Client: How does a nanobody grip a patch where greasy side chains lie among lysines and arginines, mostly on loops? My target is a bacterial protein annotated as Bacteriophage T5 Orf172 DNA-binding domain-containing protein.

Target: MSNIVYVLTNPSIPDIVKIGMTTDLTTRMRSLYNSSVPVPFECYFACTVEDMSFVERQLHDGFDDFRVNPKREFFRVDPERVVSILKMVIQLKKRVKILSIRMVK

Starting nanobody: EVQLQASGGGFVQPGGSLRLSCAASGSLSDIFVVGWFRQAPGKEREFVSAITWDDDPRSYYADSVKGRFTISRDNSKNTVYLQMNSLRAEDTATYYCAPIAGGDNDGEYNYWGQGTQVTVSS

Structure prediction before any mutation:
């Protein structure tokens, strides 16, 4: 099962993104797109990561100041900022763990 | 569950004005964006306007209604309004309000109301 982190956008509210995770992107997009929804969210970016729960939590924590509703996973942030972080995560995994950097304190 | 009910439609001549209301009830803490949508006969439902349900609300408009429609919210009445000015024949449709919640919960858009008819004709 893949560990996928995704970024969704909606053309009707273009400065708000959803940051989520799934093990099956196709099924998740179908469940998010209900036939009663006239303007569905679109997948802006998605990628496979090693630990989707950790990556999602770090993104949610890092963008928490931009959260629209504290109970929801929606953020008033440029989706390219989220994508840039995810690309860095992917790049670090490809380089194999040659160095480990741990912040103490 | 949250319930959203649209009202205030009617018949108006081109250039006229109407104000639609969207009354919210039920589980209001789950609302983050309320949207107005419209559907004319034989066409797909389309986005009209939206407003965020936070302390610093932001408003959004489809290009076809910018400058003519204004969305607003009355916190004391849990009601969203759509002020429609300079109405045109192409604004004729059934208007609906619904949350734009992003679908984490399967039932979020199940609370569509009947809508309210707006007819613009001479």
């Amino acid at each position: 099962m893949s560990n996928i982190v995704y970024v969704l956008t909606n053309p009707s509210i273009p400065d708000i993104v959803k940051i989520g995770m799934t093990t099956d992107l196709t099924t998740r997009m179908r469940s998010l797109y209900n036939s009663s929804v006239p303007v569905p969210f679109e997948c802006y970016f998605a990628c496979t990561v090693e630990d989707m729960s950790f990556v999602e939590r770090q993104l949610h924590d890092g963008f928490d100041d931009f959260r629209v509703n504290p109970k929801r996973e929606f953020f008033r942030v440029d989706p390219e900022r989220v994508v840039s972080i995810l690309k860095m995560v992917i790049q670090l995994k490809k380089r194999v763990k040659i160095l480990s950097i741990r912040m103490v304190k | 569950e949250v319930q959203l009910q649209a009202s205030g439609g009617g018949f108006v001549q081109p250039g006229g004005s109407l104000r639609l209301s969207c009354a919210a009830s039920g589980s209001l803490s789950d609302i983050f964006v309320v949207g107005w949508f419209r559907q004319a006969p034989g066409k797909e439902r389309e986005f009209v306007s939206a407003i965020t349900w936070d302390d610093d609300p932001r408003s959004y408009y489809a290009d076809s209604v910018k400058g003519r429609f204004t969305i607003s919210r009355d916190n004391s009445k849990n009601t969203v309004y759509l002020q429609m000015n300079s109405l045109r024949a192409e604004d004729t449709a059934t208007y609906y309000c619904a949350p734009i919640a992003g679908g984490d919960n399967d039932g979020e858009y199940n609370y569509w109301g009947q809508g309210t008819q707006v007819t613009v004709s001479s």

Consultant: It must cover nonpolar surface while leaving charges paired or in water. All structures and binding outcomes here are computed predictions, not measurements. Numbering is sequential along each chain, without an antibody scheme, and swaps always refer to the binder.

Client: Start with A101S in CDR3, where alanine grazes target F41 and F74. Is complex formation favoured or disfavoured?

Consultant: Neither, by prediction, so the starting design remains the incumbent, our best so far. Serine only brushes target V37 and F41, and its hydroxyl apparently finds no partner.

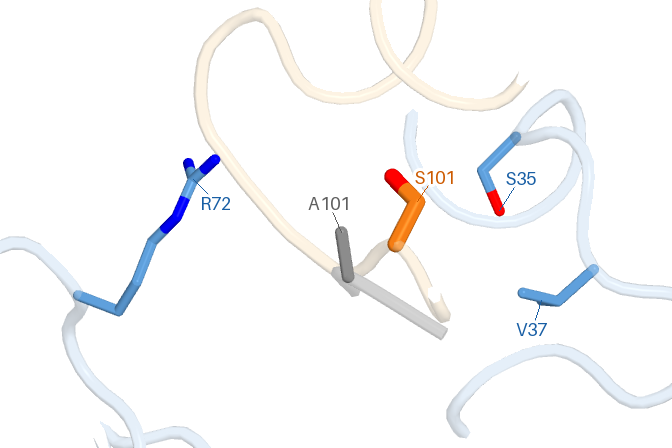
A101S near target S35, V37 and R72, with the old side chain gray, the new orange and target residues blue. The close-ups each come from a single predicted structure, whose polar contacts are dashed; only those that persist from model to model count as bonds in the text.

Client: In CDR3, D106 has no steady contact and E108 skims target R72. What happens to affinity with D106S/E108D?

Consultant: Predicted affinity holds steady. Serine grazes target S31, the shorter acid has no lasting partner, and binder D104 loses its salt bridge to target R28. These contacts seem peripheral, and the incumbent stays.

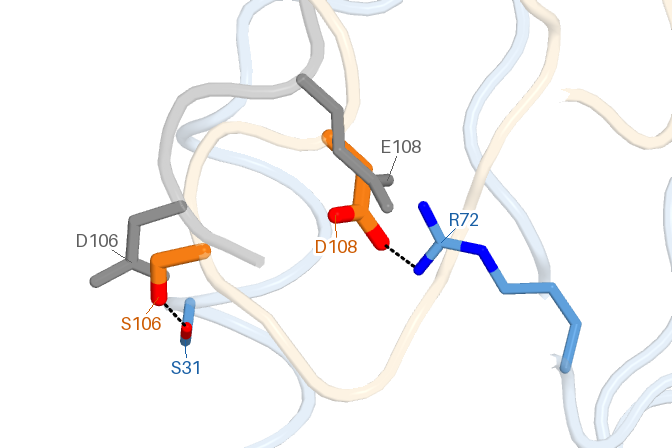
D106S/E108D with target S31 and R72.

Client: Is D106Q, at that same unengaged position, an improvement or a regression?

Consultant: Neither; it is modelled on par and not kept. Glutamine also finds no partner, suggesting this charge matters little for now.

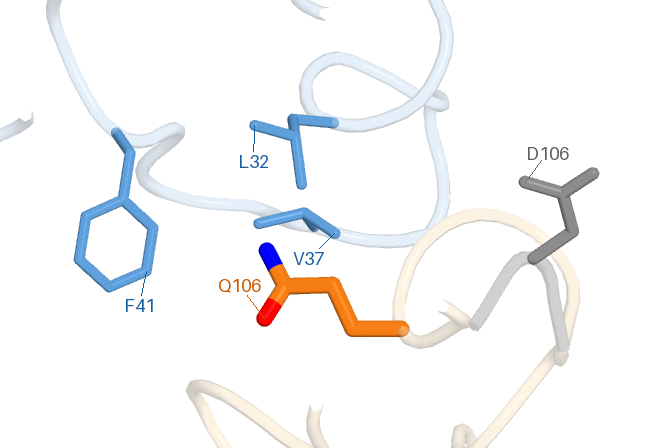
D106Q near target L32, V37 and F41, with the old binder laid onto the new pose.

Client: In CDR1, I31 makes a backbone hydrogen bond to target N69; in CDR2, T52 brushes target I16 and R76. Sort I31T/T52N: stronger binder, weaker binder or no change?

Consultant: Predicted to be far weaker, and discarded. No reliable pose emerges, so contacts cannot explain the loss or assign it to either swap.

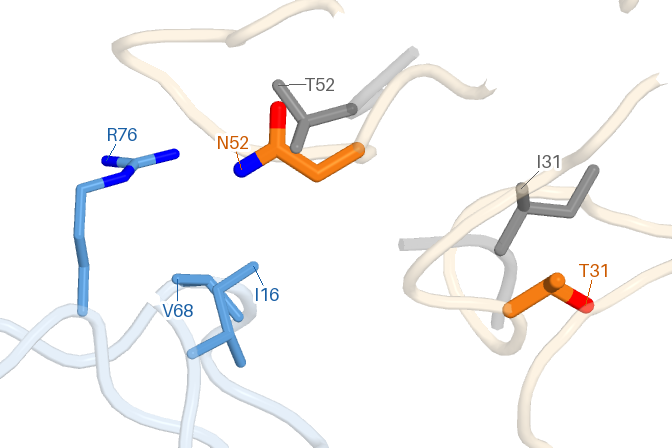
I31T/T52N with target I16, V68 and R76.

Client: CDR2's D54 forms a salt bridge with target R76, and CDR3's I100 rests on target I13. Does D54N/I100L favour complex formation?

Consultant: Predicted formation is unaffected, so the incumbent stands. Leucine keeps the I13 contact, though binder V33 loses it. Asparagine hydrogen-bonds to the backbone of target V68, binder T52 settles against V68, and binder D56 takes over the R76 bridge. Gains and losses plausibly cancel.

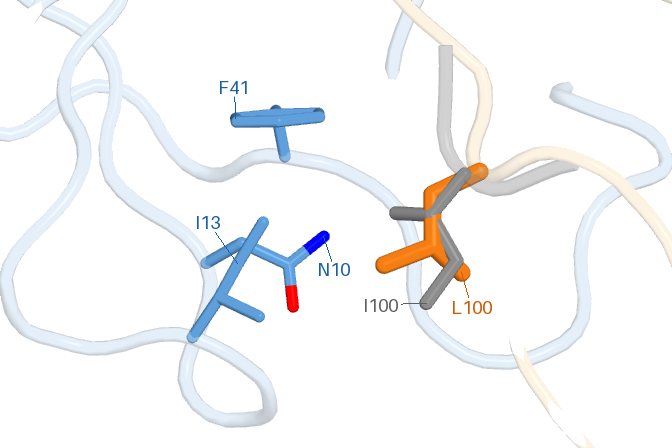
I100L with target N10, I13 and F41.

Client: CDR1's D30 makes a backbone hydrogen bond to target R72. What does D30F do to affinity?

Consultant: Predicted affinity rises, making this the incumbent. Phenylalanine keeps the bond and lies against target K71 and R72. Binder S29 also leans on K71, while binder F32 leaves target N69. Lysine and arginine have long hydrocarbon stems, and covering them probably supplies the gain.

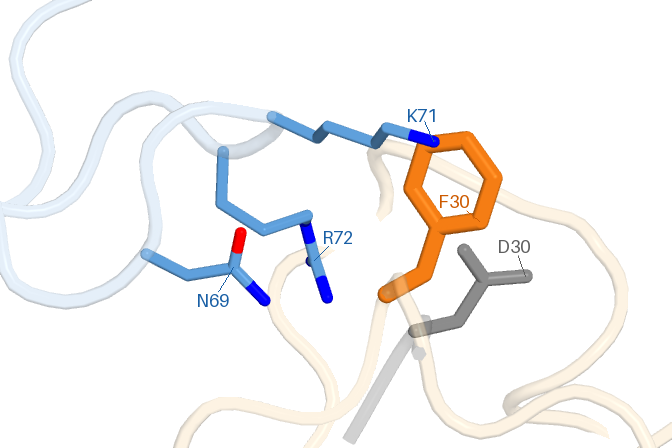
D30F with target N69, K71 and R72.

Client: Nearby, binder F32 sits against target F41, V68, R72 and F74. Is F32L an improvement or a regression?

Consultant: A predicted regression, so it is dropped. Leucine holds only V68 and F74, and binder I100 loses target I13. Losing those contacts with nothing in return may be the cost.

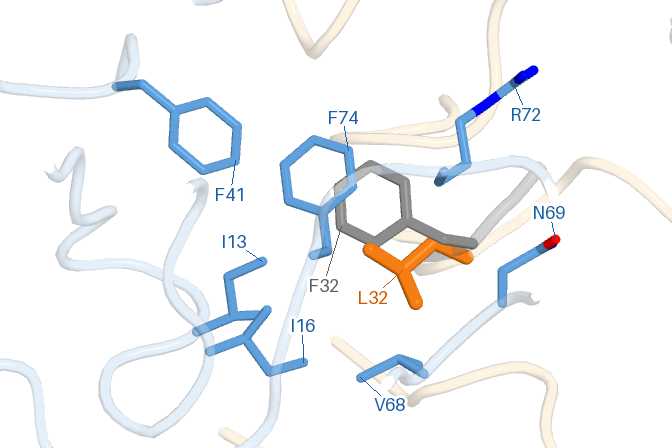
F32L with target residues including F41, V68, R72 and F74.

Client: With F32 packed as before and T52 still grazing target I16 and R76, is F32I/T52D stronger, weaker or unchanged?

Consultant: Far weaker by prediction, and set aside. There is no dependable pose to interpret. Both rounds replacing T52 fare badly, but neither isolates it.

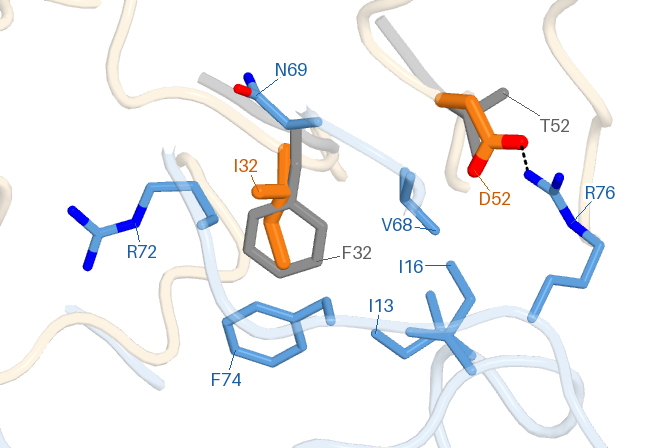
F32I/T52D with target residues including I16, V68, F74 and R76.

Client: CDR2's R58 pairs with target D15 and lies against target R76 despite their like charges. CDR3's G102 lightly touches target K18, L32, F41, R72 and F74. Does R58Y/G102V favour or disfavour the complex?

Consultant: It is strongly disfavoured in the prediction, with no trustworthy pose, and the incumbent stays. Removing a salt bridge or crowding the glycine's surroundings could each be responsible.

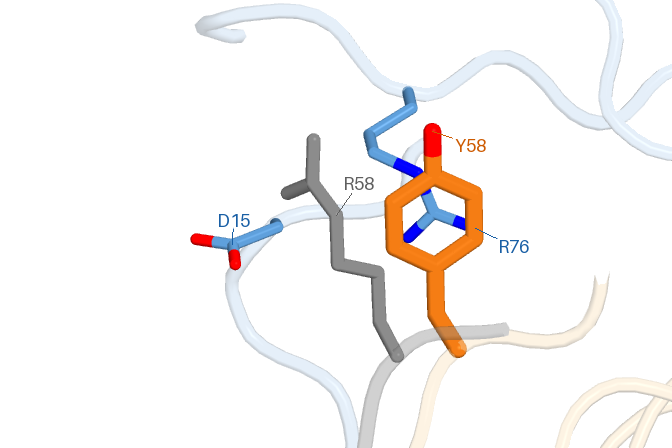
R58Y with target D15 and R76.

Client: CDR1's S29 makes a backbone hydrogen bond to target N69 and leans on K71; binder F32 still meets target F41, V68, R72 and F74. How does affinity respond to S29D/F32V?

Consultant: Computed affinity rises, and both swaps join the incumbent. Aspartate keeps serine's contacts and adds a salt bridge to K71. Valine gives up F41 but, unlike leucine, retains R72. Binder A101 now presses on target F74, and binder D106 replaces D104 in pairing with target K18. The new K71 pairing may help, though neither swap is isolated. An aromatic ring at 32 is evidently dispensable here.

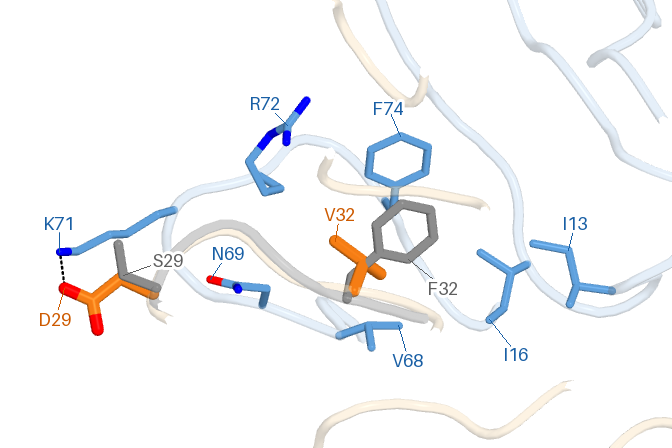
S29D/F32V with target residues including V68, N69, K71, R72 and F74.

Client: CDR3's G107 has no lasting contact. Is G107T a step forward or back?

Consultant: Neither; predicted binding is on par, and glycine stays. Threonine remains unengaged too, and binder I100 gains target F41 without apparent benefit.

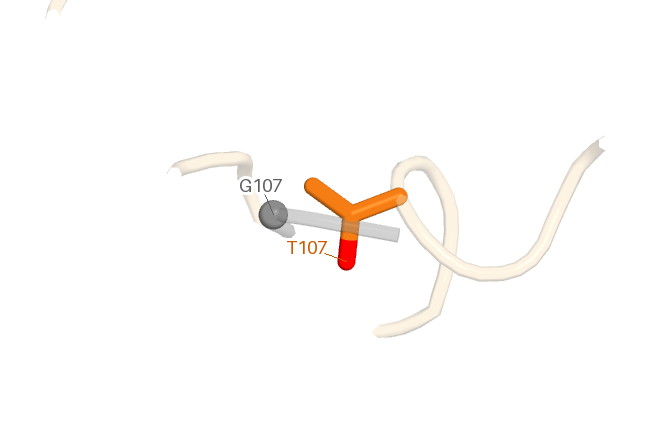
G107T, with no target residue close enough to draw.

Client: CDR1's V33 nestles against target I13. Which bin for V33Y: stronger, weaker or no change?

Consultant: A much weaker predicted binder, so valine stays. Tyrosine still meets I13, but the pose shifts and binder A101 loses target F74. The ring is probably too large for this space.

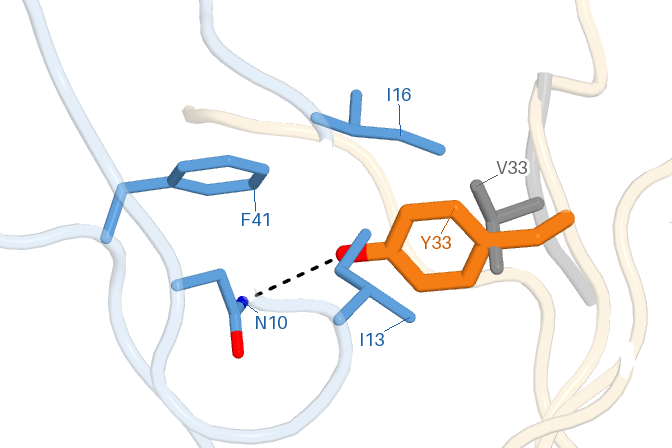
V33Y with target N10, I13, I16 and F41.

Client: Binder I31 has its backbone bond to target N69, and binder E108 now rests on target S35. Is formation favoured or disfavoured by I31S/E108T?

Consultant: Disfavoured, as modelled, and not kept. Serine preserves the bond, but threonine loses S35. Binder D106 parts from target K18, while binder D104 regains target R28. The CDR3 losses may matter, or isoleucine may help shape CDR1; this round cannot separate them.

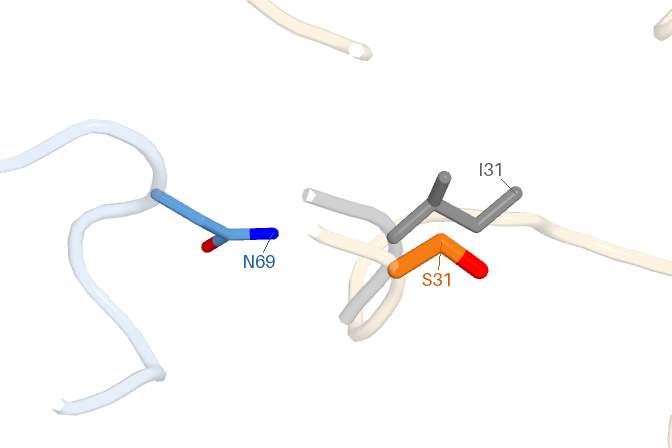
I31S with target N69.

Client: Binder D54 now touches target V68 besides bridging to R76, and binder A101 presses on target F74. What happens to affinity with D54N/A101G?

Consultant: Predicted affinity rises, giving a new incumbent. Asparagine again bonds to V68's backbone, binder D56 takes the R76 bridge, and binder T52 trades a hydrogen bond with R76 for contact with V68. Glycine makes a backbone hydrogen bond to target R72. Binder F37 gains target V39, while binder D106 loses target K18. Glycine's flexibility may let the loop approach R72. D54N was neutral earlier, but with another partner and background, so the credit stays shared.

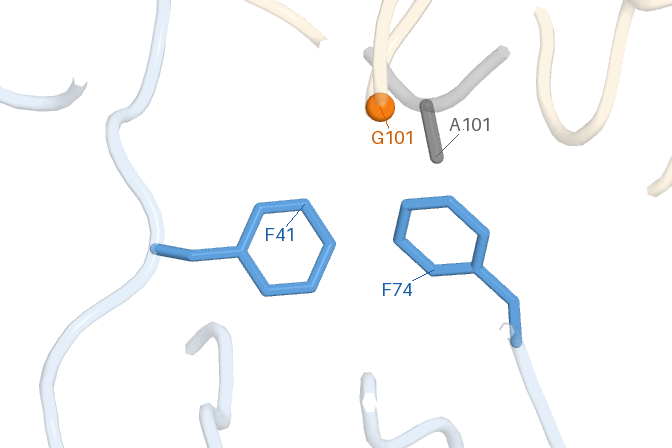
A101G with target F41 and F74.

Client: In CDR3, G103 skims target R72 and G107 has no steady partner. Is G103Y/G107T an improvement or a regression?

Consultant: Neither in the prediction, so the incumbent holds. Both new residues merely graze R72. Binder N105 hydrogen-bonds to it and binder E108 meets target L32, apparently adding little.

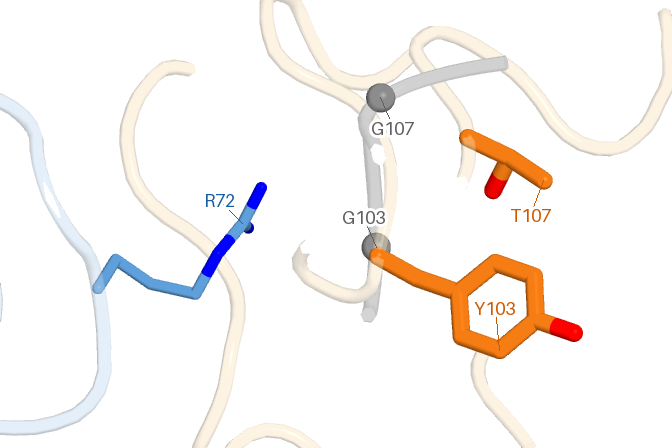
G103Y/G107T with target R72.

Client: Binder G101 has its backbone bond to target R72, while binder D104 now lacks a steady contact. Is G101R/D104E stronger, weaker or unchanged?

Consultant: Predicted weaker, and dropped. Glutamate reaches target R28 and binder I100 regains target I13, but arginine only brushes target F41. Binder positions 101 and 102 both lose their backbone bonds to R72, and binder F37 loses target V39. A bulky cation plausibly displaces the loop, though D104E may contribute.

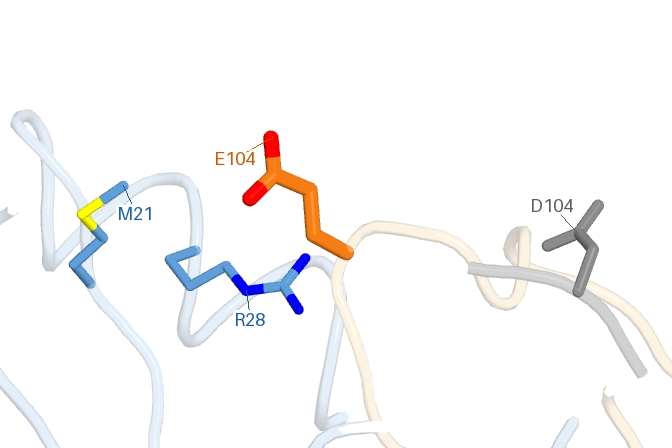
D104E near target M21 and R28, with the old binder laid onto the new pose.

Client: Which design comes out best overall?

Consultant: The one carrying S29D/D30F/F32V/D54N/A101G. It is predicted to bind far better than the start, with moderate confidence in its interface.

Its sequence: EVQLQASGGGFVQPGGSLRLSCAASGSLDFIVVVGWFRQAPGKEREFVSAITWNDDPRSYYADSVKGRFTISRDNSKNTVYLQMNSLRAEDTATYYCAPIGGGDNDGEYNYWGQGTQVTVSS

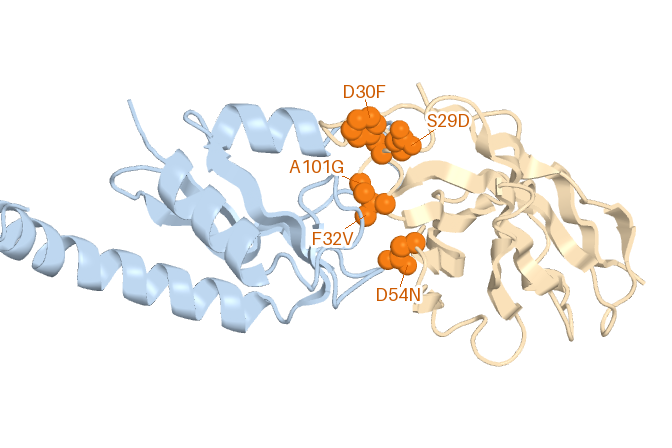
The whole final complex, target pale blue and binder pale orange, with side chains that differ from the start as orange spheres.

Client: So what does this target want from a binder?

Consultant: The predictions favour a CDR1 with backbone bonds to target N69 and R72, an acid at 29 for target K71, and an aromatic at 30 across the K71 and R72 stems. Valine suits 33 against target I13 and, alongside binder D29, suits 32 against target V68, R72 and F74.

In CDR2 they favour threonine at 52 and asparagine at 54 beside target V68, with an acid at 56 for target R76. In CDR3, glycines at 101 and 102 offer backbone to target R72. Binder F37, F47, Y60 and W112 cover the target's S12 to I16 stretch, P38 and V39, though no round varies them.

They argue against bulk at 33 and leucine at 32 and, less certainly because the swaps come paired, against replacing binder I31, T52, R58 or those two glycines. The swaps at 103, 106 and 107 bring no predicted gain.